Fitting a minibinder to the helical surface of Cmr5

A surface built from helices poses a mixed chemical problem. Nonpolar side chains that favor burial lie beside polar ones that need hydrogen-bond partners, and a binder has to cover the first kind without stranding the second. Here the target is Cmr5, a CRISPR type III-B/RAMP module-associated protein from an unclassified Paenibacillus, and the binder is a helical protein of 76 residues.

The target sequence is: MNSLEQQYAVKVLSCMNEVLNNEEKFMVDYGRLCHKFPYMVLTNGLRLTVAFYQGKGKKDKAYSIFIKDLGEVLDLTAWNEMMNKGVGPADYRMLTMRSLKAAAWFKRYAQTILQVDSDDDSTISTPELKDLQAPRATDGGA

The starting binder is: SAVLEVLQIIASDLNDLDAVRKVADLMKKNPDDFSKDLRRKILKMIKDRLDRKDFKDNKEKAYEILREIRKDIDSE

Folding the sequences together gives this model.
């Protein structure tokens, strides 16, 4: 019997195999979006995160392909139908949980398969702590 | 499950010959769990890892394991 987690892991592997066929810039961009997605869901909720990725995806292929790939892993016909009207609170919470479970595999594979590290998102050990450090000149003391 | 175990190895620690052997062994011992298509995807992931310079063991033996996996797939 295939667990839901196994199904996600297998489908995400397929996504990663396809990403590896792309040029390095796309692969790095896609991998960074894998790391950002769960953080954004946890801070802003699923609806706003998906809308943000779809909006950015109009001009940035990595955003559009990532959000399409996630939808396919989740067996969604269309994000908009699942996110808008007719979705009750319990269904929305379940979709959010499913999205985070699938996104965890995207993040793990981005790290190990694509070898794309988080932009110190995982090293945001404490975002407030990082914000409290005095900012230094990021371009060498300009 | 054996599939999850393999995918977890691929997702976390595929840097030495023992990891490659473990993946191959799990696939061989659990043939009903690993469809032909899934084994091809796993093979591609391992090959891509071996093509990178940070693999810490004897790459040639690891490539031999991949060739045997490929041979088994092609004979089905």
């Amino acid at each position: 019997m295939n667990s839901l987690e196994q199904q996600y892991a297998v489908k995400v592997l397929s996504c990663m195999n396809e990403v590896l066929n792309n040029e390095e810039k796309f692969m790095v961009d896609y991998g960074r979006l894998c790391h950002k997605f769960p953080y954004m869901v946890l801070t802003n909720g699923l609806r706003l995160t998906v809308a943000f990725y779809q909006g950015k995806g109009k001009k940035d292929k990595a955003y559009s392909i990532f959000i399409k790939d996630l939808g396919e892993v989740l067996d969604l016909t269309a994000w908009n139908e699942m996110m808008n009207k007719g979705v009750g609170p319990a269904d929305y919470r379940m979709l959010t949980m499913r999205s985070l479970k699938a996104a965890a595999w995207f993040k793990r594979y981005a790290q190990t398969i694509l070898q794309v590290d988080s932009d110190d998102d995982s090293t945001i050990s404490t975002p407030e702590l990082k914000d409290l450090q005095a900012p230094r000149a990021t371009d060498g003391g300009a | 499950s054996a599939v999850l175990e393999v995918l977890q190895i691929i997702a976390s620690d595929l840097n030495d010959l023992d990891a490659v052997r473990k993946v191959a062994d799990l696939m061989k011992k659990n043939p009903d769990d690993f469809s032909k298509d899934l084994r091809r995807k796993i093979l591609k992931m391992i090959k891509d890892r071996l093509d990178r310079k940070d693999f810490k063991d004897n790459k040639e033996k690891a490539y031999e394991i991949l060739r045997e996996i490929r041979k088994d797939i092609d004979s089905e």

Every structure and outcome here is a computational prediction, and none has been confirmed by experiment. Each variant is made from the best design so far, called the parent, and compared with it. The starting binder cannot be placed on the target with any confidence.

With S12N, in the binder's first helix, predicted affinity for the target falls. The substitution trades a small hydroxyl for a longer amide. Neither version has a reliable placement, so there are no contacts to explain the drop, and the parent stays.

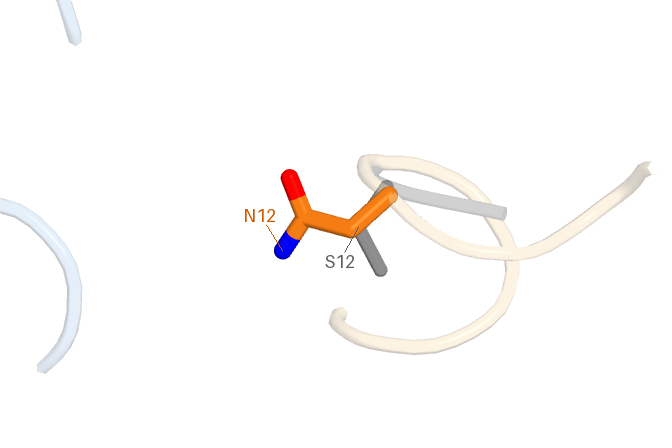
S12N, with the old binder laid onto the new pose and no target residue near enough to draw; close-ups show old side chains in gray, new ones in orange and target residues in blue. Throughout, dashed lines are the polar contacts of just the one model drawn; the text goes by what most predictions agree on, which may be fewer bonds.

Checked computationally, A11E+L38F looks like a downgrade. It adds a negative charge to the binder's first helix and an aromatic ring to its third. The binding mode remains uncertain, so neither change can be tied to a contact, and both are dropped.

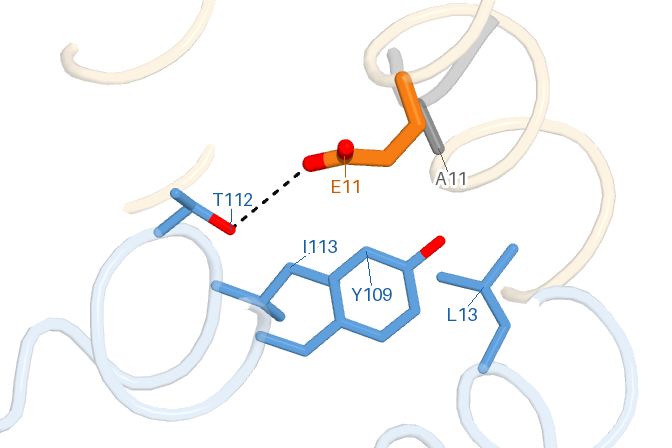
A11E near target L13, Y109, T112 and I113, with the old binder laid onto the new pose.

As a result of N30H+R49N+D54P, predicted affinity increases, and the binder now has a defined place on the target. Binder N49, in the third helix, just grazes target T112, while binder H30 and P54 lie in loops and make no consistent contact. So little contact suggests an indirect effect, perhaps proline restraining its loop, though the three cannot be separated. All are carried into the new parent.

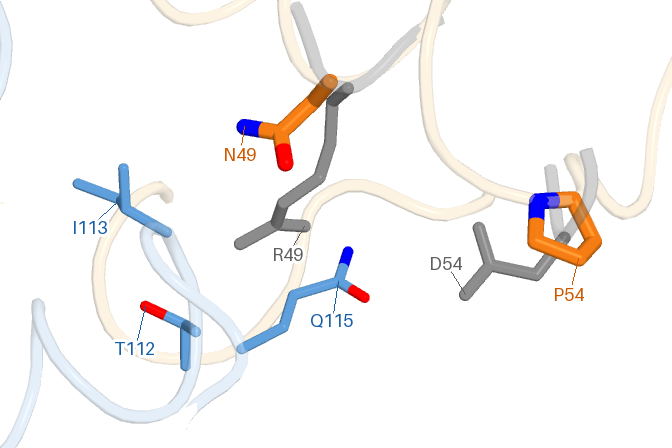
R49N and D54P with target T112, I113 and Q115.

With V3I+L7I+R52L, a great deal of predicted affinity is lost. In the parent's first helix, V3 rests against target Q6 and L7 against target A9 and V10, while binder R52 lightly brushes target L20 and M27. The variant has no dependable placement. Both isoleucines keep the nonpolar character, so shape may matter here, but removing the arginine could equally be responsible. The parent is retained.

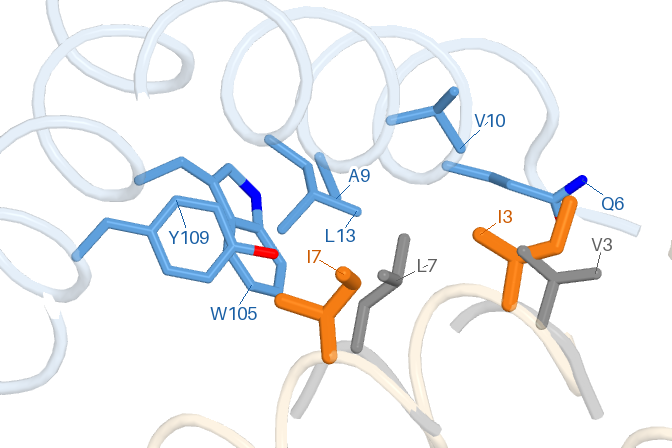
L7I and V3I near target Q6, A9, V10, L13, W105 and Y109, with the variant laid onto the parent's pose.

Within the binder, L4D+Q8D+A19D decreases the computed affinity. Binder L4 lies against target Q6 and W105, and binder Q8 also meets that tryptophan, while binder A19 in the second helix has no regular partner. After the change the placement is uncertain. Aspartate is short, charged and costly to strip of water, which plausibly makes it a poor cover for an indole ring. None of the three is kept.

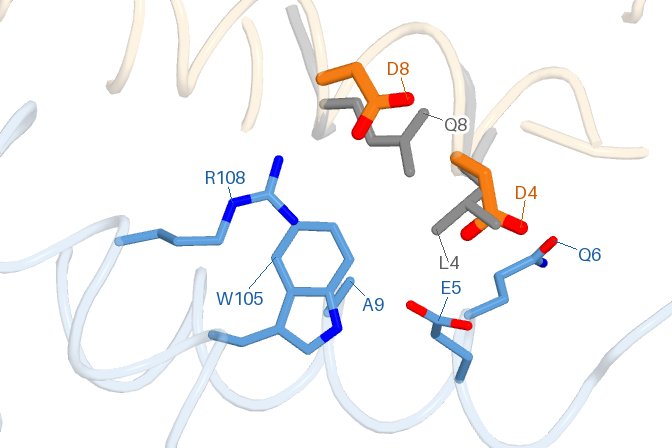
L4D and Q8D near target E5, Q6, A9, W105 and R108, with the variant laid onto the parent's pose.

With V3I+L4Y, predicted binding goes down sharply. Binder V3 and L4 together cover target Q6, with the leucine also reaching target W105, and the variant no longer docks convincingly. Both replacements are larger, so crowding at the start of the helix is a reasonable guess. The parent stays.

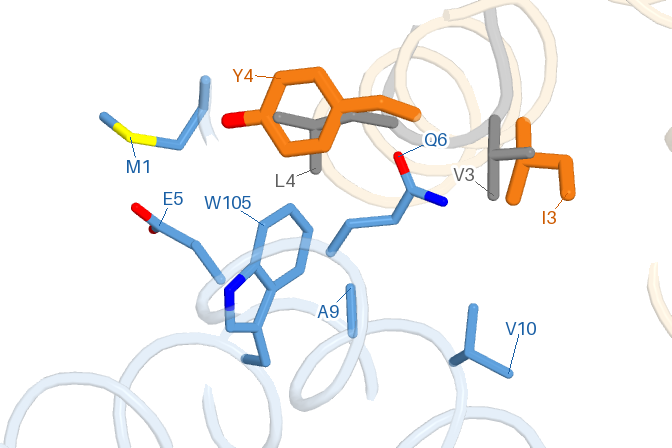
L4Y and V3I with target M1, E5, Q6, A9, V10 and W105.

With L7M+S12D+D16S+D48S, modelled affinity rises by a large margin. Binder M7 keeps the leucine's contacts with target A9 and V10, extends to target L13 and W105, and hydrogen-bonds through its backbone to target Y109. An unbranched, flexible side chain seems well suited to threading among these nonpolar groups.

At binder position 48, serine only skims target L20, where aspartate had pressed a charge against it. Binder position 12 gives up a faint contact with target T112, and position 16 has no consistent partner before or after. Methionine offers the most visible explanation, but it is not tested alone. All four substitutions enter the parent.

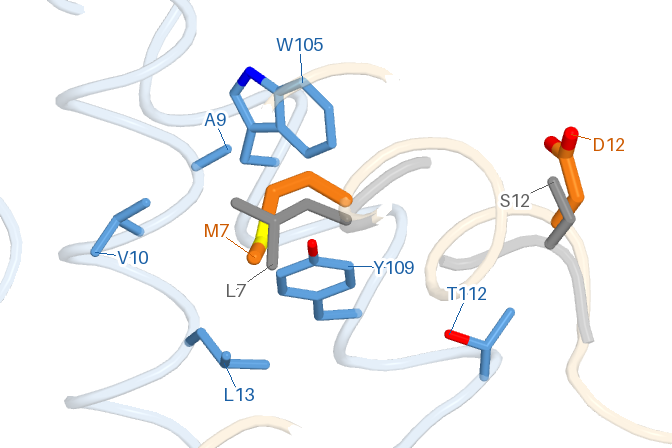
L7M and S12D with target A9, V10, L13, W105, Y109 and T112.

In the calculation, Q8V+A11Q+M45Y+K53S looks like a major downgrade. Binder Q8 is only marginally in touch with target W105, but the other positions do more. Binder A11 sits against target R108 and Y109, binder M45 spans target L13, N17, L20 and I113, and binder K53 lies along target Q115. The variant cannot be placed reliably. A longer side chain at 11 or a rigid ring at 45 may not fit, and serine at 53 has little reach. The set is discarded.

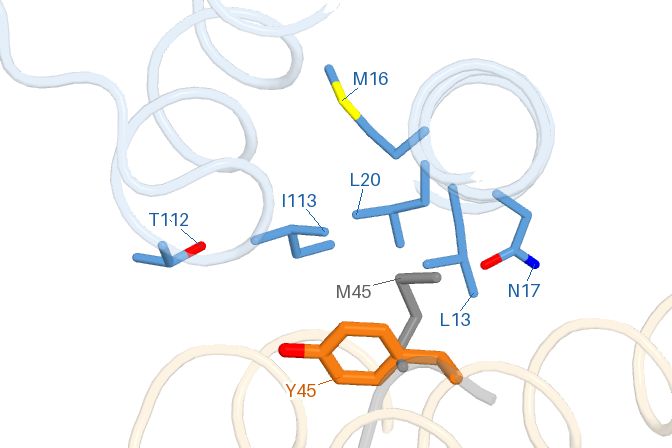
M45Y with target L13, M16, N17, L20, T112 and I113.

As a result of V3Y, predicted affinity decreases steeply. The binder's valine rests on target Q6, and with tyrosine there the whole binding mode becomes uncertain. Because this substitution comes alone, the loss belongs to position 3, which probably lacks room for so large a ring. Valine stays.

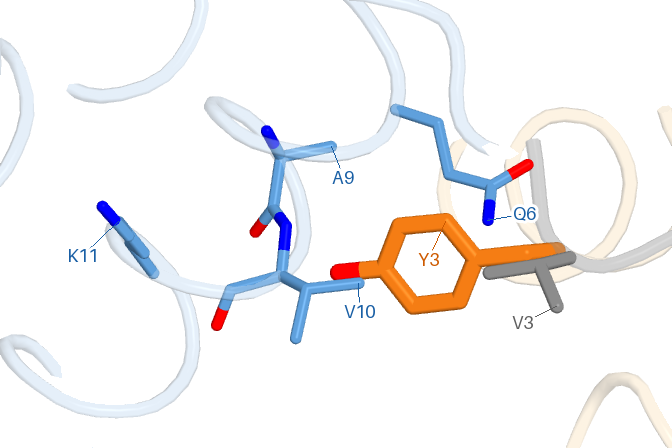
V3Y near target Q6, A9, V10 and K11, with the variant laid onto the parent's pose.

With V3L+K41R, much of the computed affinity is lost. In the parent, V3 meets target Q6 and K41, in the third helix, hydrogen-bonds to target S14. No trustworthy arrangement is found for the variant. Arginine preserves the charge but has a broader tip, while leucine again enlarges position 3. Either could be the cause, and neither is kept.

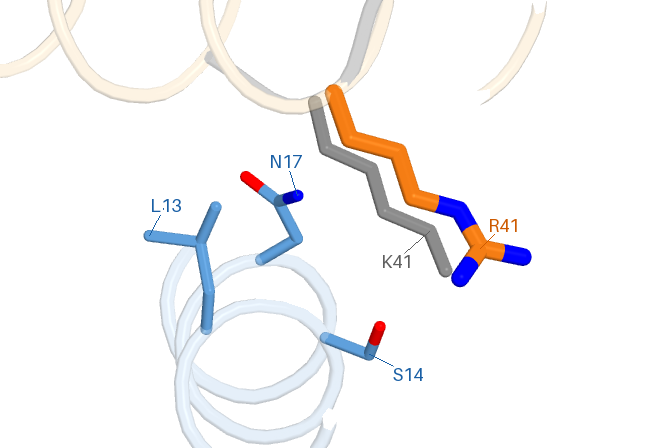
K41R near target L13, S14 and N17, with the variant laid onto the parent's pose.

The A11M+L38H+R52Q change greatly decreases the binder's predicted affinity. Methionine adds bulk where binder A11 meets target R108 and Y109, and histidine puts a polar ring where binder L38 covers target V10. Glutamine shortens binder R52, which in this parent lies along target Q115 and hydrogen-bonds to the backbone of target I113 and L114. Arginine is well built for reaching the exposed carbonyls at a helix end. The variant has no settled placement, any of the three changes might explain that, and the parent stays.

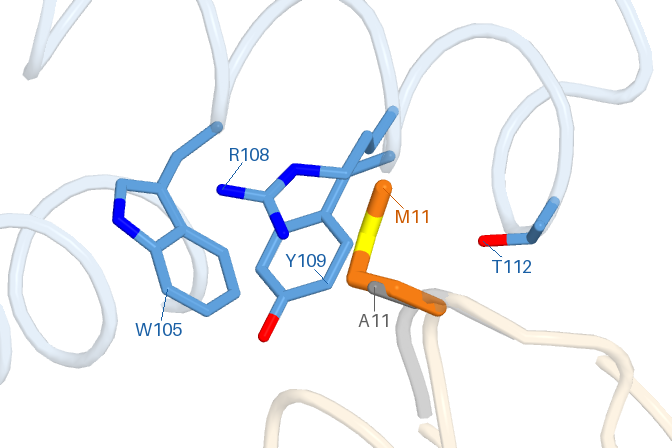
A11M near target W105, R108, Y109 and T112, with the variant laid onto the parent's pose.

With Q8P+K44R, expected binding goes down a long way. Binder Q8 has only slight contact with target W105, while binder K44 lies against target N17 and hydrogen-bonds to target N21. The variant's placement is unreliable. Proline lacks the backbone NH that a helix needs, so it may disturb the binder's first helix, though the arginine cannot be cleared. Both are dropped.

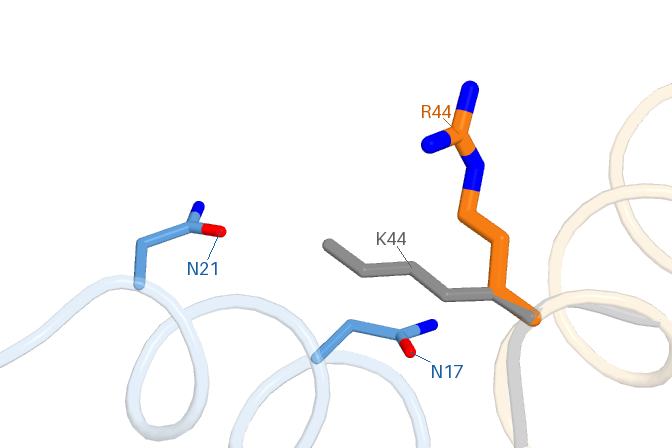
K44R near target N17 and N21, with the variant laid onto the parent's pose.

With A19S, predicted affinity rises. Neither alanine nor serine at this position in the binder's second helix has a lasting contact with the target. Elsewhere, the backbone of binder K41 gains a hydrogen bond to target N17. A small shift in how the binder sits could connect the two, but the contacts do not show how. Serine is carried forward.

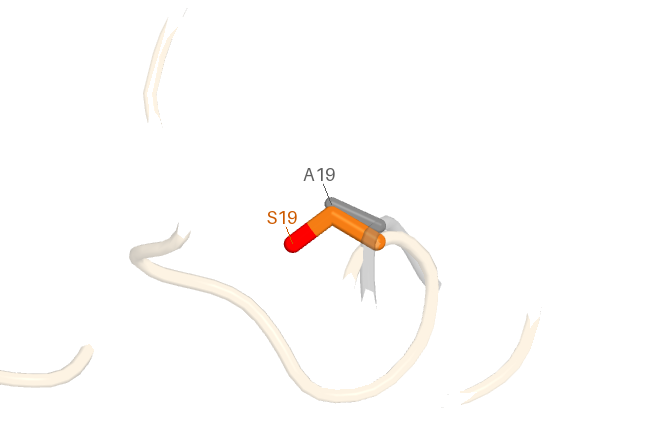
A19S, with no target residue close enough to be drawn.

By prediction, V3S+I10A+R52L is a severe downgrade. Serine replaces the binder's valine against target Q6. Alanine trims binder I10, which covers target Y109 and I113 and makes a backbone hydrogen bond to target T112. Leucine replaces binder R52, which lies on target M27, and its side chain cannot reproduce the arginine's hydrogen bonds to target I113 and L114. The variant has no clear binding mode, consistent with weakening several supports at once, and the parent stays.

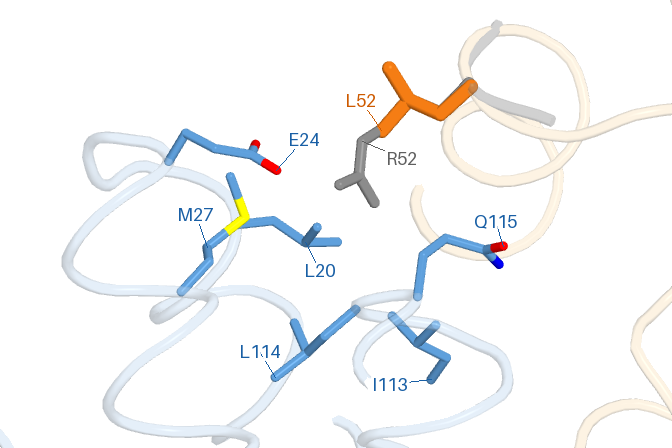
R52L near target L20, E24, M27, I113, L114 and Q115, with the variant laid onto the parent's pose.

As a result of I42L+K44Q, computed affinity increases. In the binder's third helix, L42 sits firmly against target L13, which isoleucine had hardly reached. Binder Q44 stays against target N17 but gives up the lysine's hydrogen bonds to that residue's backbone and to target N21. Binder A11 also loses contact with target Y109. Better nonpolar fit may outweigh these losses, since exposed hydrogen bonds compete with water and often contribute little. The pair joins the parent, with the credit undivided.

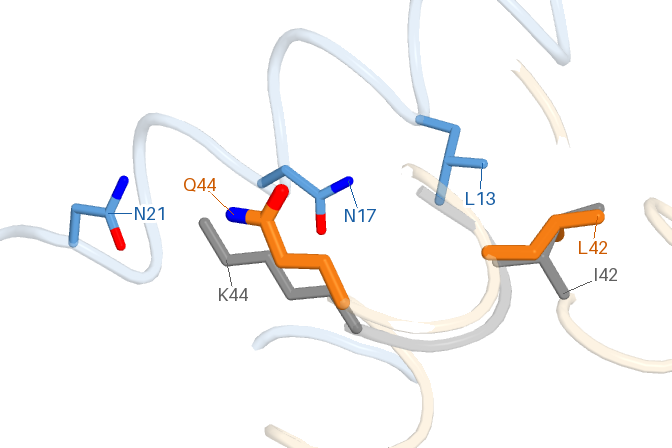
K44Q and I42L with target L13, N17 and N21.

With K41L, predicted affinity is neither gained nor lost to any clear degree. The binder's lysine hydrogen-bonds to target S14 and, through its backbone, to target N17. Leucine instead lies against both and against target L13. Binder I10 also gains contact with target L13, but binder L42, Q44 and R52 lose theirs with target L13, N17 and M27, respectively. The gains and losses appear to cancel, and lysine is retained.

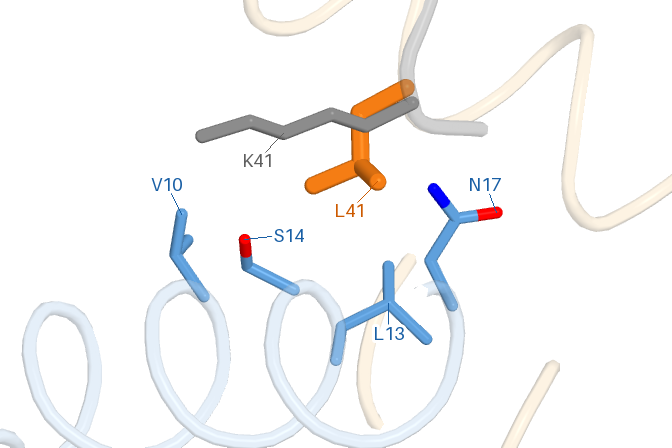
K41L with target V10, L13, S14 and N17.

The best design overall carries L7M+S12D+D16S+A19S+N30H+I42L+K44Q+D48S+R49N+D54P. It has a confidently modelled interface and is predicted to bind far better than the starting binder.

Its sequence is: SAVLEVMQIIADDLNSLDSVRKVADLMKKHPDDFSKDLRRKLLQMIKSNLDRKPFKDNKEKAYEILREIRKDIDSE

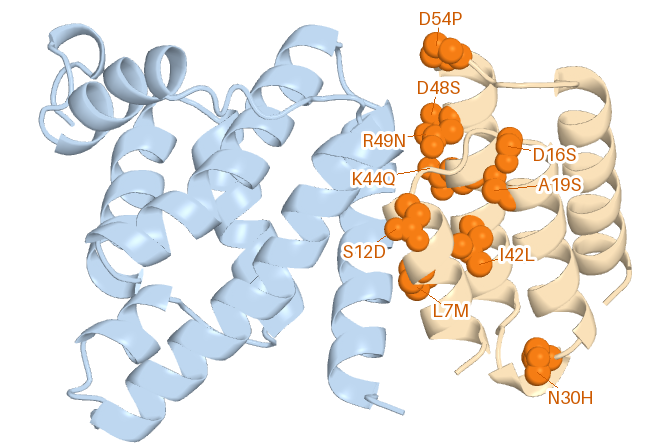
The final complex, with the target in pale blue, the binder in pale orange and side chains that differ from the start as orange spheres.

The predictions favor a binder whose first and third helices cover the target's nonpolar strip of A9, V10, L13, W105, Y109 and I113. On the binder, that means flexible methionines at 7 and 45, leucines at 4, 38 and 42, and isoleucine at 10, with compact valine at 3 and alanine at 11. Around the edge, the favored design hydrogen-bonds from binder S1 to target Q6, and from binder R52 and K53 to the backbone of target T112 through L114. Binder Q44 rests on target N17, and position 41 accepts either lysine or leucine.

The predictions most clearly disfavor tyrosine at binder position 3, and every other replacement tried there also belongs to a losing variant. Added bulk at binder positions 4, 11 or 45, acidic residues beside target W105, proline inside the first helix and removal of binder R52 all warrant caution, although each is seen only alongside other substitutions.